Designing a minibinder for a bacterial DUF6194 domain-containing protein

Target sequence: MSQSKWIETDTVHDHISTLEGVIPKDAWGETSYFYNPGRIFERGTYFATVKQKDGDNDKASHLDRDGIWRLNIGVTKGTYFERFGPPPPRPGKGGIVDGDWNYTALDTLTPHPVYGWMSWVAVLNPSKTTWQQCIALIEDAHGRAKINFEKRVEKLP

Starting binder: GWTIDEVLEELGQIQTHRQAAEIEKYLEEIVESGDEEALALSKEEMIEKALADLKDILEAYDNQ

Folding the sequences together gives this model.
């Protein structure tokens, strides 16, 4: 049985969709994943995306190349710190996260090129091996989202 | 009192990254203009104000 060593977007979507309380939203070549069980908030808490096109404010990965996509994961600050050290400062207008990372490389976990300062990480077209690391990162981000959501529920009248 | 980073970090958990760029622009304009009433708000109050002021713009990004 022949099997690609690369992961496709459907594999990511199927995995994230099995997690508790996940609501996907598609717009502008990007699927965004929110934790929002019962849809009690308009959006819930944002924790992961699959982006297949460059945006006006997010062009560093050159996603408009044929077949290229980026998985973005909003991990906890602790998880980000373990992998990359302290989050960088917020970039200036039109800038990207400063550092010695190649944001166009496939199968390479980096800070998110724009939102790494908010503890987002990214990988273009992960291999099956890298995908196993991504599964753990997604679980971390989903757990963070649950905690944030629960705090928001506690503040409701 | 609030900072742009504090407000964006919280709103970025409930808005998409595309929407975060609009929120950043809005907050930068408040700081540049020196809007004393807005600058005096707490972080929580500024978040509520931003969502109210940007309601139409943020909804436009949702209607793709």
């Amino acid at each position: 049985m022949s099997q690609s060593k690369w992961i496709e977007t459907d594999t990511v979507h199927d995995h994230i969709s099995t997690l508790e309380g996940v609501i996907p939203k598609d717009a502008w070549g990007e699927t965004s994943y929110f934790y929002n069980p019962g849809r009690i908030f308009e959006r819930g808490t944002y924790f992961a995306t699959v982006k297949q096109k460059d945006g006006d404010n997010d062009k560093a990965s050159h996603l408009d190349r044929d077949g290229i996509w980026r998985l973005n994961i909003g991990v906890t600050k602790g998880t980000y710190f373990e992998r990359f050290g302290p989050p960088p400062p917020r970039p200036g207008k039109g800038g990207i996260v400063d550092g010695d990372w190649n944001y166009t490389a496939l199968d390479t976990l980096t800070p998110h090129p724009v939102y790494g300062w908010m503890s987002w990480v990214a990988v273009l077209n992960p291999s099956k091996t890298t995908w196993q690391q991504c599964i753990a990162l997604i679980e971390d981000a989903h757990g963070r989202a649950k905690i944030n959501f629960e705090k928001r529920v506690e503040k409701l009248p | 009192g609030w900072t742009i980073d504090e407000v964006l970090e919280e709103l970025g958990q409930i808005q998409t990254h595309r929407q975060a760029a609009e929120i950043e622009k809005y907050l930068e304009e408040i700081v540049e203009s020196g809007d004393e009433e807005a600058l005096a708000l707490s972080k929580e109050e500024m978040i509520e104000k931003a969502l109210a002021d940007l309601k139409d713009i943020l909804e436009a990004y949702d209607n793709q």

Every structure and every effect on binding described here is a computer prediction, not a measurement.

Problem: In the binder's first helix, Gln13 hydrogen-bonds to target Tyr46 and Arg144. In its second, His17 nestles among target Tyr46, Tyr115 and Trp120. What does p.Gln13Tyr/p.His17Val do?

Solution: Predicted binding is far weaker, and the binder cannot be placed reliably. Lost polar and ring contacts may be responsible. The starting binder remains the best design so far, and each mutant builds on the best until one improves on it.

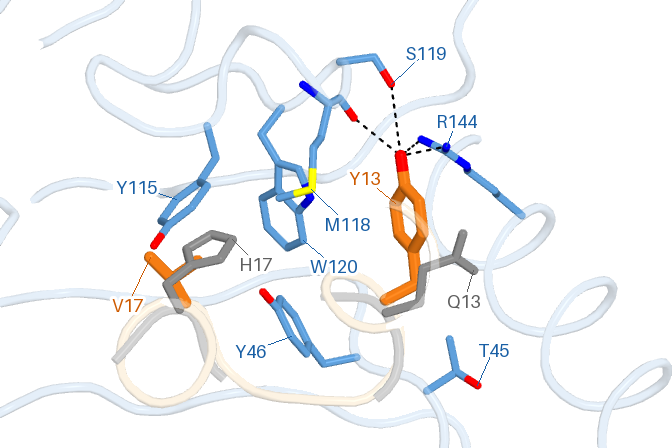
Binder p.Gln13Tyr/p.His17Val, with old side chains gray and new ones orange, near target Tyr46, Tyr115 and Arg144 in blue. Dashes in these pictures mark polar contacts in a single prediction; some don't hold up in repeat predictions, and the text doesn't count them.

Problem: The binder's first-helix Ile4 and Leu8 rest against target Arg90 and Trp117, respectively. How does p.Ile4Trp/p.Leu8Phe fare?

Solution: It brings a large predicted loss. The binder's position is uncertain, so crowding by the rings is only a guess.

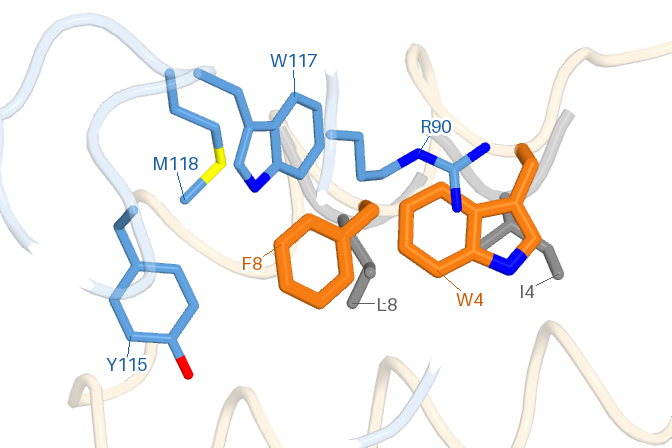
Binder p.Ile4Trp/p.Leu8Phe beside target Arg90 and Trp117.

Problem: Binder Ile14, ending the first helix, touches target Arg152, while second-helix Arg18 lies against target Trp28. What follows from p.Ile14Phe/p.Arg18Lys?

Solution: The pair is predicted to be harmless but no real help, and is not kept. Phe14 retains target Arg152 and adds Thr45 and a backbone hydrogen bond to Arg43, while Lys18 still meets Trp28. Both positions seem to allow some variation.

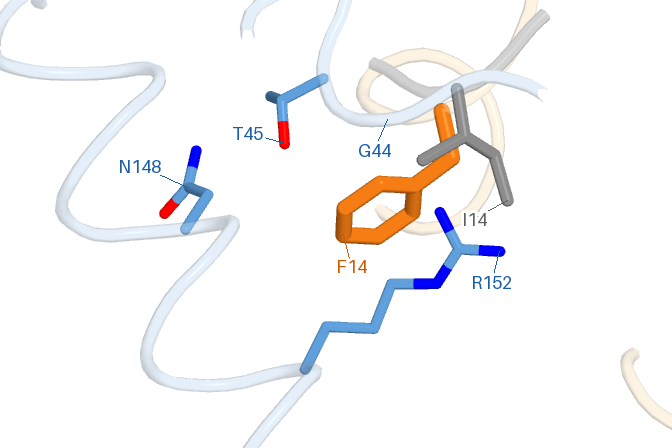
Binder p.Ile14Phe near target Thr45 and Arg152.

Problem: Binder Asp5, in the first helix, forms a salt bridge with target Arg90, as fourth-helix Asp62 does with target Arg43. What about p.Asp5Trp/p.Asp62Val?

Solution: Computed binding goes down sharply, leaving no dependable arrangement. Removing the acidic partners of both arginines is a plausible cause.

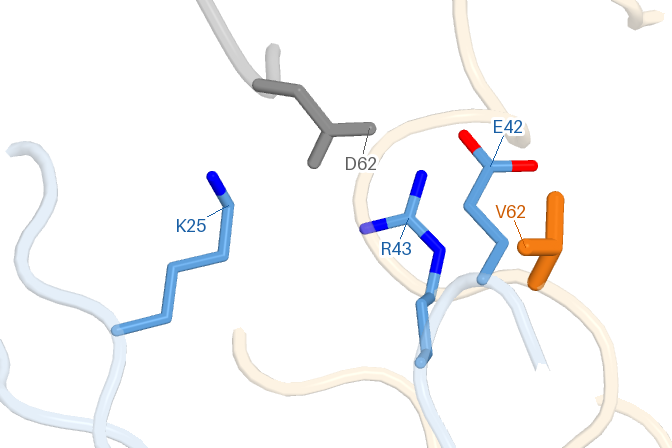
Binder p.Asp62Val, overlaid on the earlier pose, near target Lys25 and Arg43.

Problem: Binder Leu8 touches target Trp117, and Gln15, in the loop after the first helix, hydrogen-bonds to target Arg43. What happens with p.Leu8Tyr/p.Gln15Trp?

Solution: Predicted binding is much weaker. Either ring may be too bulky, but the modelled complex is too uncertain to tell.

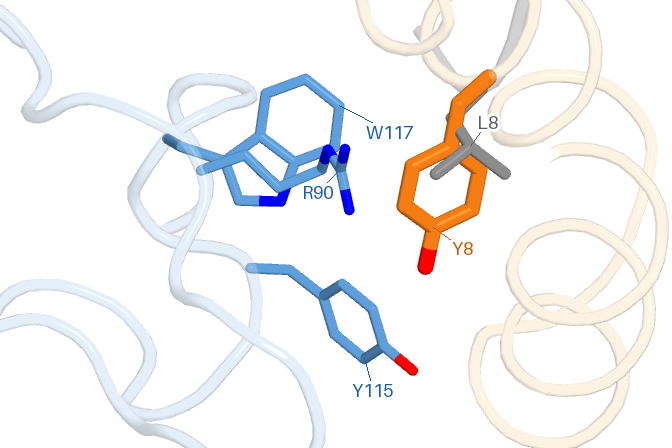
Binder p.Leu8Tyr beside target Tyr115 and Trp117.

Problem: The binder's first-helix Glu9 forms a salt bridge with target Lys77, while second-helix Gln19 only grazes target Arg43. What does p.Glu9Trp/p.Gln19Trp change?

Solution: Computed binding goes down. Trp9 leans on target Lys77 and Met118, and Trp19 finds no lasting partner. The new packing perhaps fails to repay the lost charge pairing.

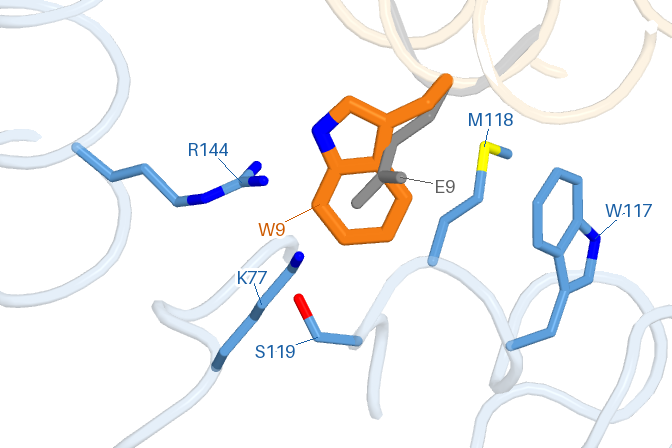
Binder p.Glu9Trp near target Lys77 and Met118.

Problem: Binder Gln15 hydrogen-bonds to target Arg43, and binder Arg18 contacts target Trp28. How does p.Gln15Arg/p.Arg18Phe compare?

Solution: It is predicted to be harmful, and its contacts cannot be trusted. Repulsion between Arg15 and target Arg43 could contribute.

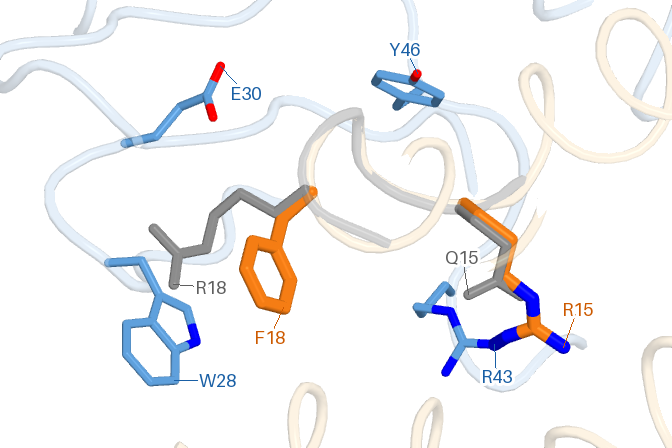
Binder p.Gln15Arg/p.Arg18Phe beside target Arg43 and Trp28.

Problem: In the binder's second helix, Arg18 meets target Trp28, and Ala20 scarcely reaches target Tyr115. What comes of p.Arg18Met/p.Ala20Leu?

Solution: Predicted binding is stronger, making this the best design so far. Met18 keeps the Trp28 contact, and Leu20 settles against target Tyr115 and Met118. Nonpolar side chains probably suit these surfaces, though neither mutation can be credited alone.

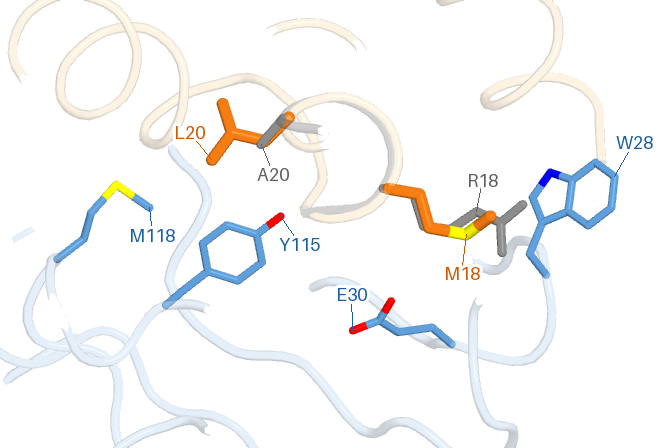
Binder p.Arg18Met/p.Ala20Leu with target Trp28, Tyr115 and Met118.

Problem: Binder Leu8 lies against target Trp117, and binder His17 against target Tyr46, Tyr115 and Trp120. What does p.Leu8Phe/p.His17Asn do?

Solution: The predicted loss is large. Phe8 additionally reaches target Tyr115 and Met118, while Asn17 hydrogen-bonds to target Glu30 but leaves Trp120. The original fit may matter more than added contacts.

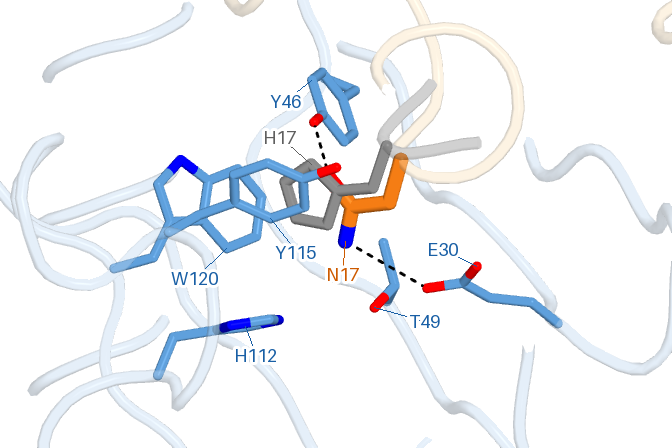
Binder p.His17Asn near target Glu30, Tyr46 and Trp120.

Problem: Binder His17 occupies that aromatic pocket, and the binder's terminal Gln64 touches target Ala27 and Trp28. What about p.His17Trp/p.Gln64Glu?

Solution: Computed binding falls steeply. Trp17 keeps the aromatic neighbours and adds target Glu30 and Met118, but Glu64 loses target Ala27, and binder Ala21 leaves target Asn57. The larger ring may displace the second helix.

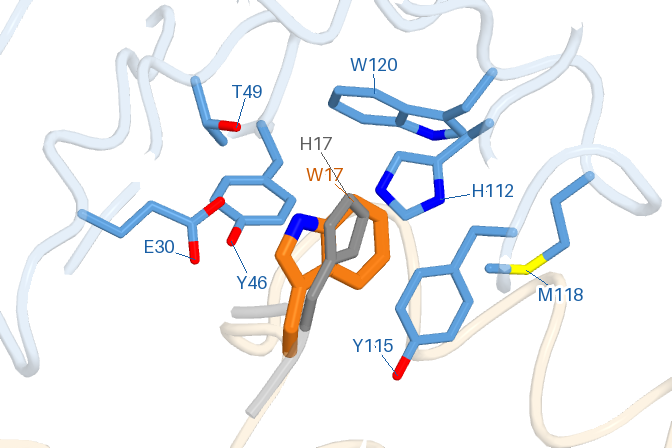
Binder p.His17Trp among target Tyr46, Tyr115 and Trp120.

Problem: Binder Gln13 bonds backbone to backbone with target Tyr46 and also meets Arg144 and Asn148. Binder Ile14 contacts target Arg43 and Arg152. How does p.Gln13Glu/p.Ile14Phe fare?

Solution: Predicted binding is far weaker, with no reliable placement. Phe14 was tolerated in an earlier mutant, so suspicion falls on Glu13, which lacks glutamine's hydrogen-donating amide.

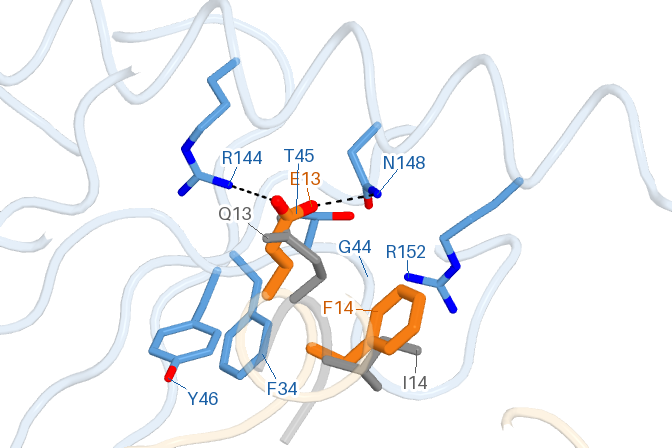
Binder p.Gln13Glu/p.Ile14Phe near target Tyr46, Arg144 and Arg152.

Problem: Binder Ile14 touches target Arg152 and makes a backbone hydrogen bond to Arg43, which binder Gln15 also hydrogen-bonds to. What follows from p.Ile14Val/p.Gln15Tyr?

Solution: Computed binding goes up, and both mutations join the best design so far. Val14 keeps the backbone bond but releases Arg152, and Tyr15 lies against Arg43. Binder Asp62 also no longer sits near the like-charged target Glu42. Ring-on-arginine packing and reduced repulsion may both help.

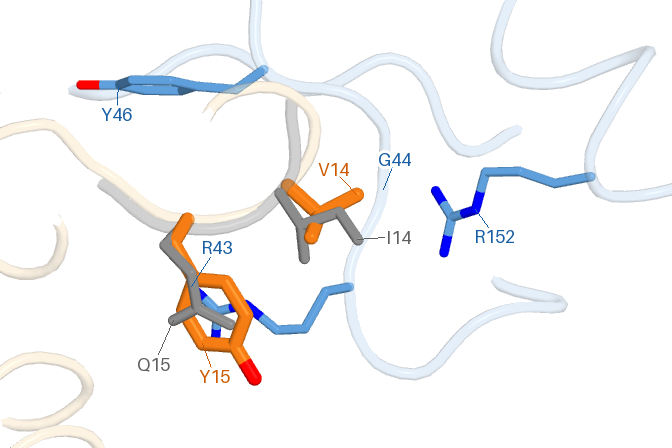
Binder p.Ile14Val/p.Gln15Tyr beside target Arg43 and Arg152.

Problem: Binder Asp5 pairs with target Arg90 and touches Trp117, while binder Gln64 now only brushes target Asp26 and Ala27. What happens with p.Asp5Leu/p.Gln64Phe?

Solution: It is predicted to be very harmful. Phe64 rests on Asp26 and Ala27, and Leu5 keeps Trp117, but this packing apparently cannot replace the salt bridge.

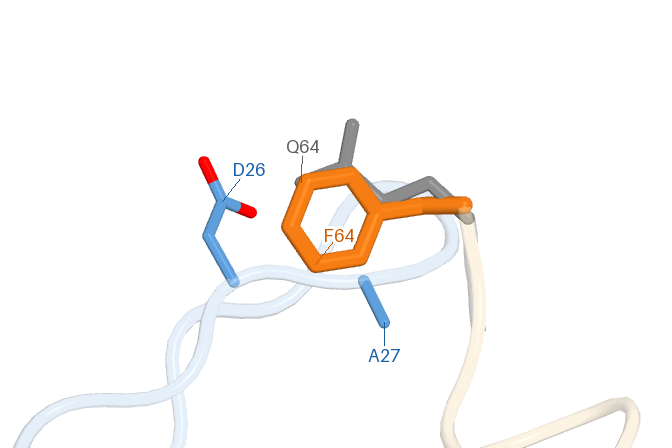
Binder p.Gln64Phe beside target Asp26 and Ala27.

Problem: Binder His17 sits among the target's rings, and binder Asp62 has a backbone hydrogen bond to target Lys25 and a salt bridge to Arg43. What does p.His17Tyr/p.Asp62Glu change?

Solution: A large predicted loss follows. Tyr17 keeps its neighbours and adds target His112, while Glu62 trades the backbone bond for a salt bridge to Lys25. These contacts do not readily explain the drop.

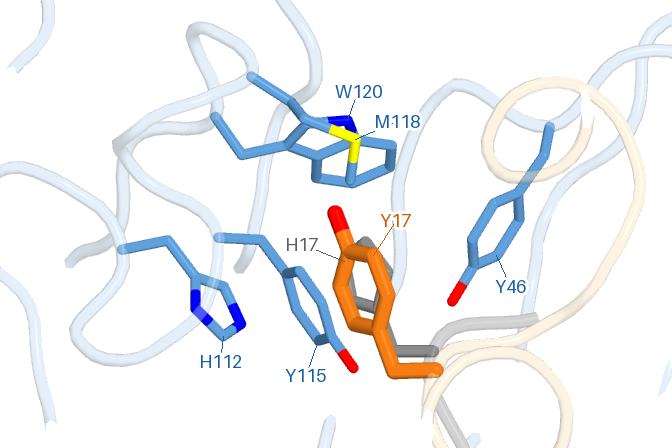
Binder p.His17Tyr near target Tyr46, His112 and Tyr115.

Problem: The binder's loop residue Thr16 touches target Tyr46, and its second-helix Glu24 forms a salt bridge with target Arg90. How does p.Thr16Arg/p.Glu24Thr compare?

Solution: Predicted binding is much weaker, and the binder's position becomes unclear. Crowding at the loop or the missing acid could be responsible.

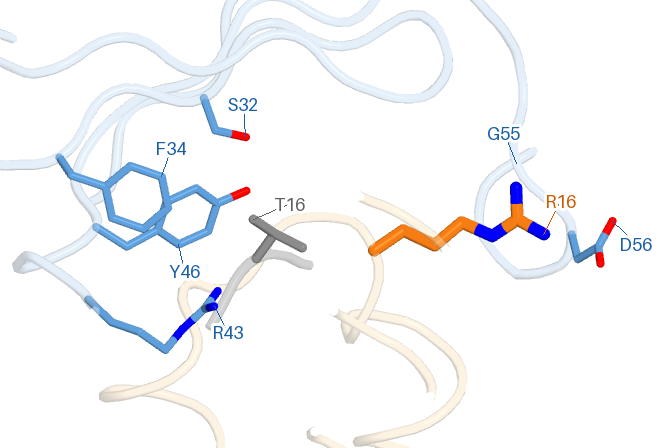
Binder p.Thr16Arg, overlaid on the earlier pose, near target Phe34 and Tyr46.

Problem: Binder Asp5 pairs with target Arg90, and binder Gln19 now hydrogen-bonds to target Arg43. What comes of p.Asp5Ile/p.Gln19Trp?

Solution: Computed binding drops heavily. The new side chains still touch those arginines, but the polar bonds vanish, as does binder Val14's backbone bond to Arg43. Packing alone is probably a poor substitute.

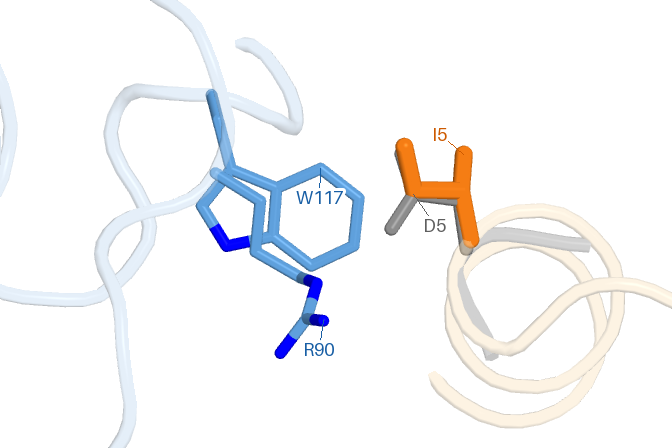
Binder p.Asp5Ile beside target Arg90 and Trp117.

Problem: Binder Asp5 contacts target Arg90 and Trp117, while second-helix Glu32 hardly reaches target Lys93. What does p.Asp5Asn/p.Glu32Asp do?

Solution: Predicted binding is essentially unchanged, and the mutant is not kept. Asn5 hydrogen-bonds to Arg90 and retains Trp117, while Asp32 has no consistent partner. A neutral hydrogen bond seems able to stand in for the salt bridge.

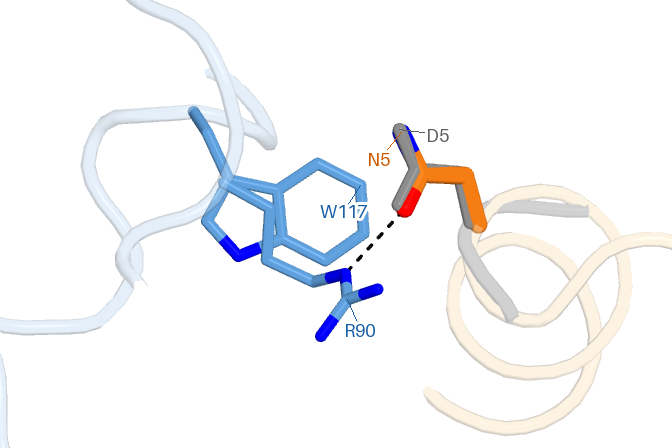
Binder p.Asp5Asn beside target Arg90 and Trp117.

The best design overall carries p.Ile14Val/p.Gln15Tyr/p.Arg18Met/p.Ala20Leu. Its interface is confidently modelled, and its predicted binding is far stronger than the starting binder's.

Final binder: GWTIDEVLEELGQVYTHMQLAEIEKYLEEIVESGDEEALALSKEEMIEKALADLKDILEAYDNQ

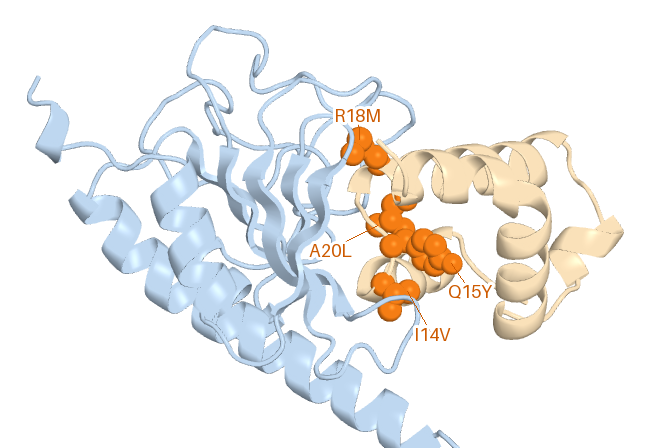
The final complex, with the target pale blue, the binder pale orange and the mutated side chains as orange spheres.

The predictions favor a binder centred on His17, among target Tyr46, Tyr115 and Trp120, and Gln13, bonded to target Tyr46 and Arg144. Around these they favor Val14 and an aromatic Tyr15 at target Arg43, and nonpolar Leu8, Met18 and Leu20 against target Trp117, Trp28 and Tyr115, respectively. The target's basic residues appear to want acidic or polar partners: binder Asp5 (or Asn), Glu24 and Glu28 for Arg90, binder Glu9 for Lys77, and binder Gln19 and Asp62 for Arg43.

On the binder, the predictions argue against replacing Gln13 or His17, and against rings at position 8, nonpolar residues at 5, tryptophan at 9 or 19, and arginine at 15 or 16. Because the mutations all came in pairs, each of these single-position preferences is an inference.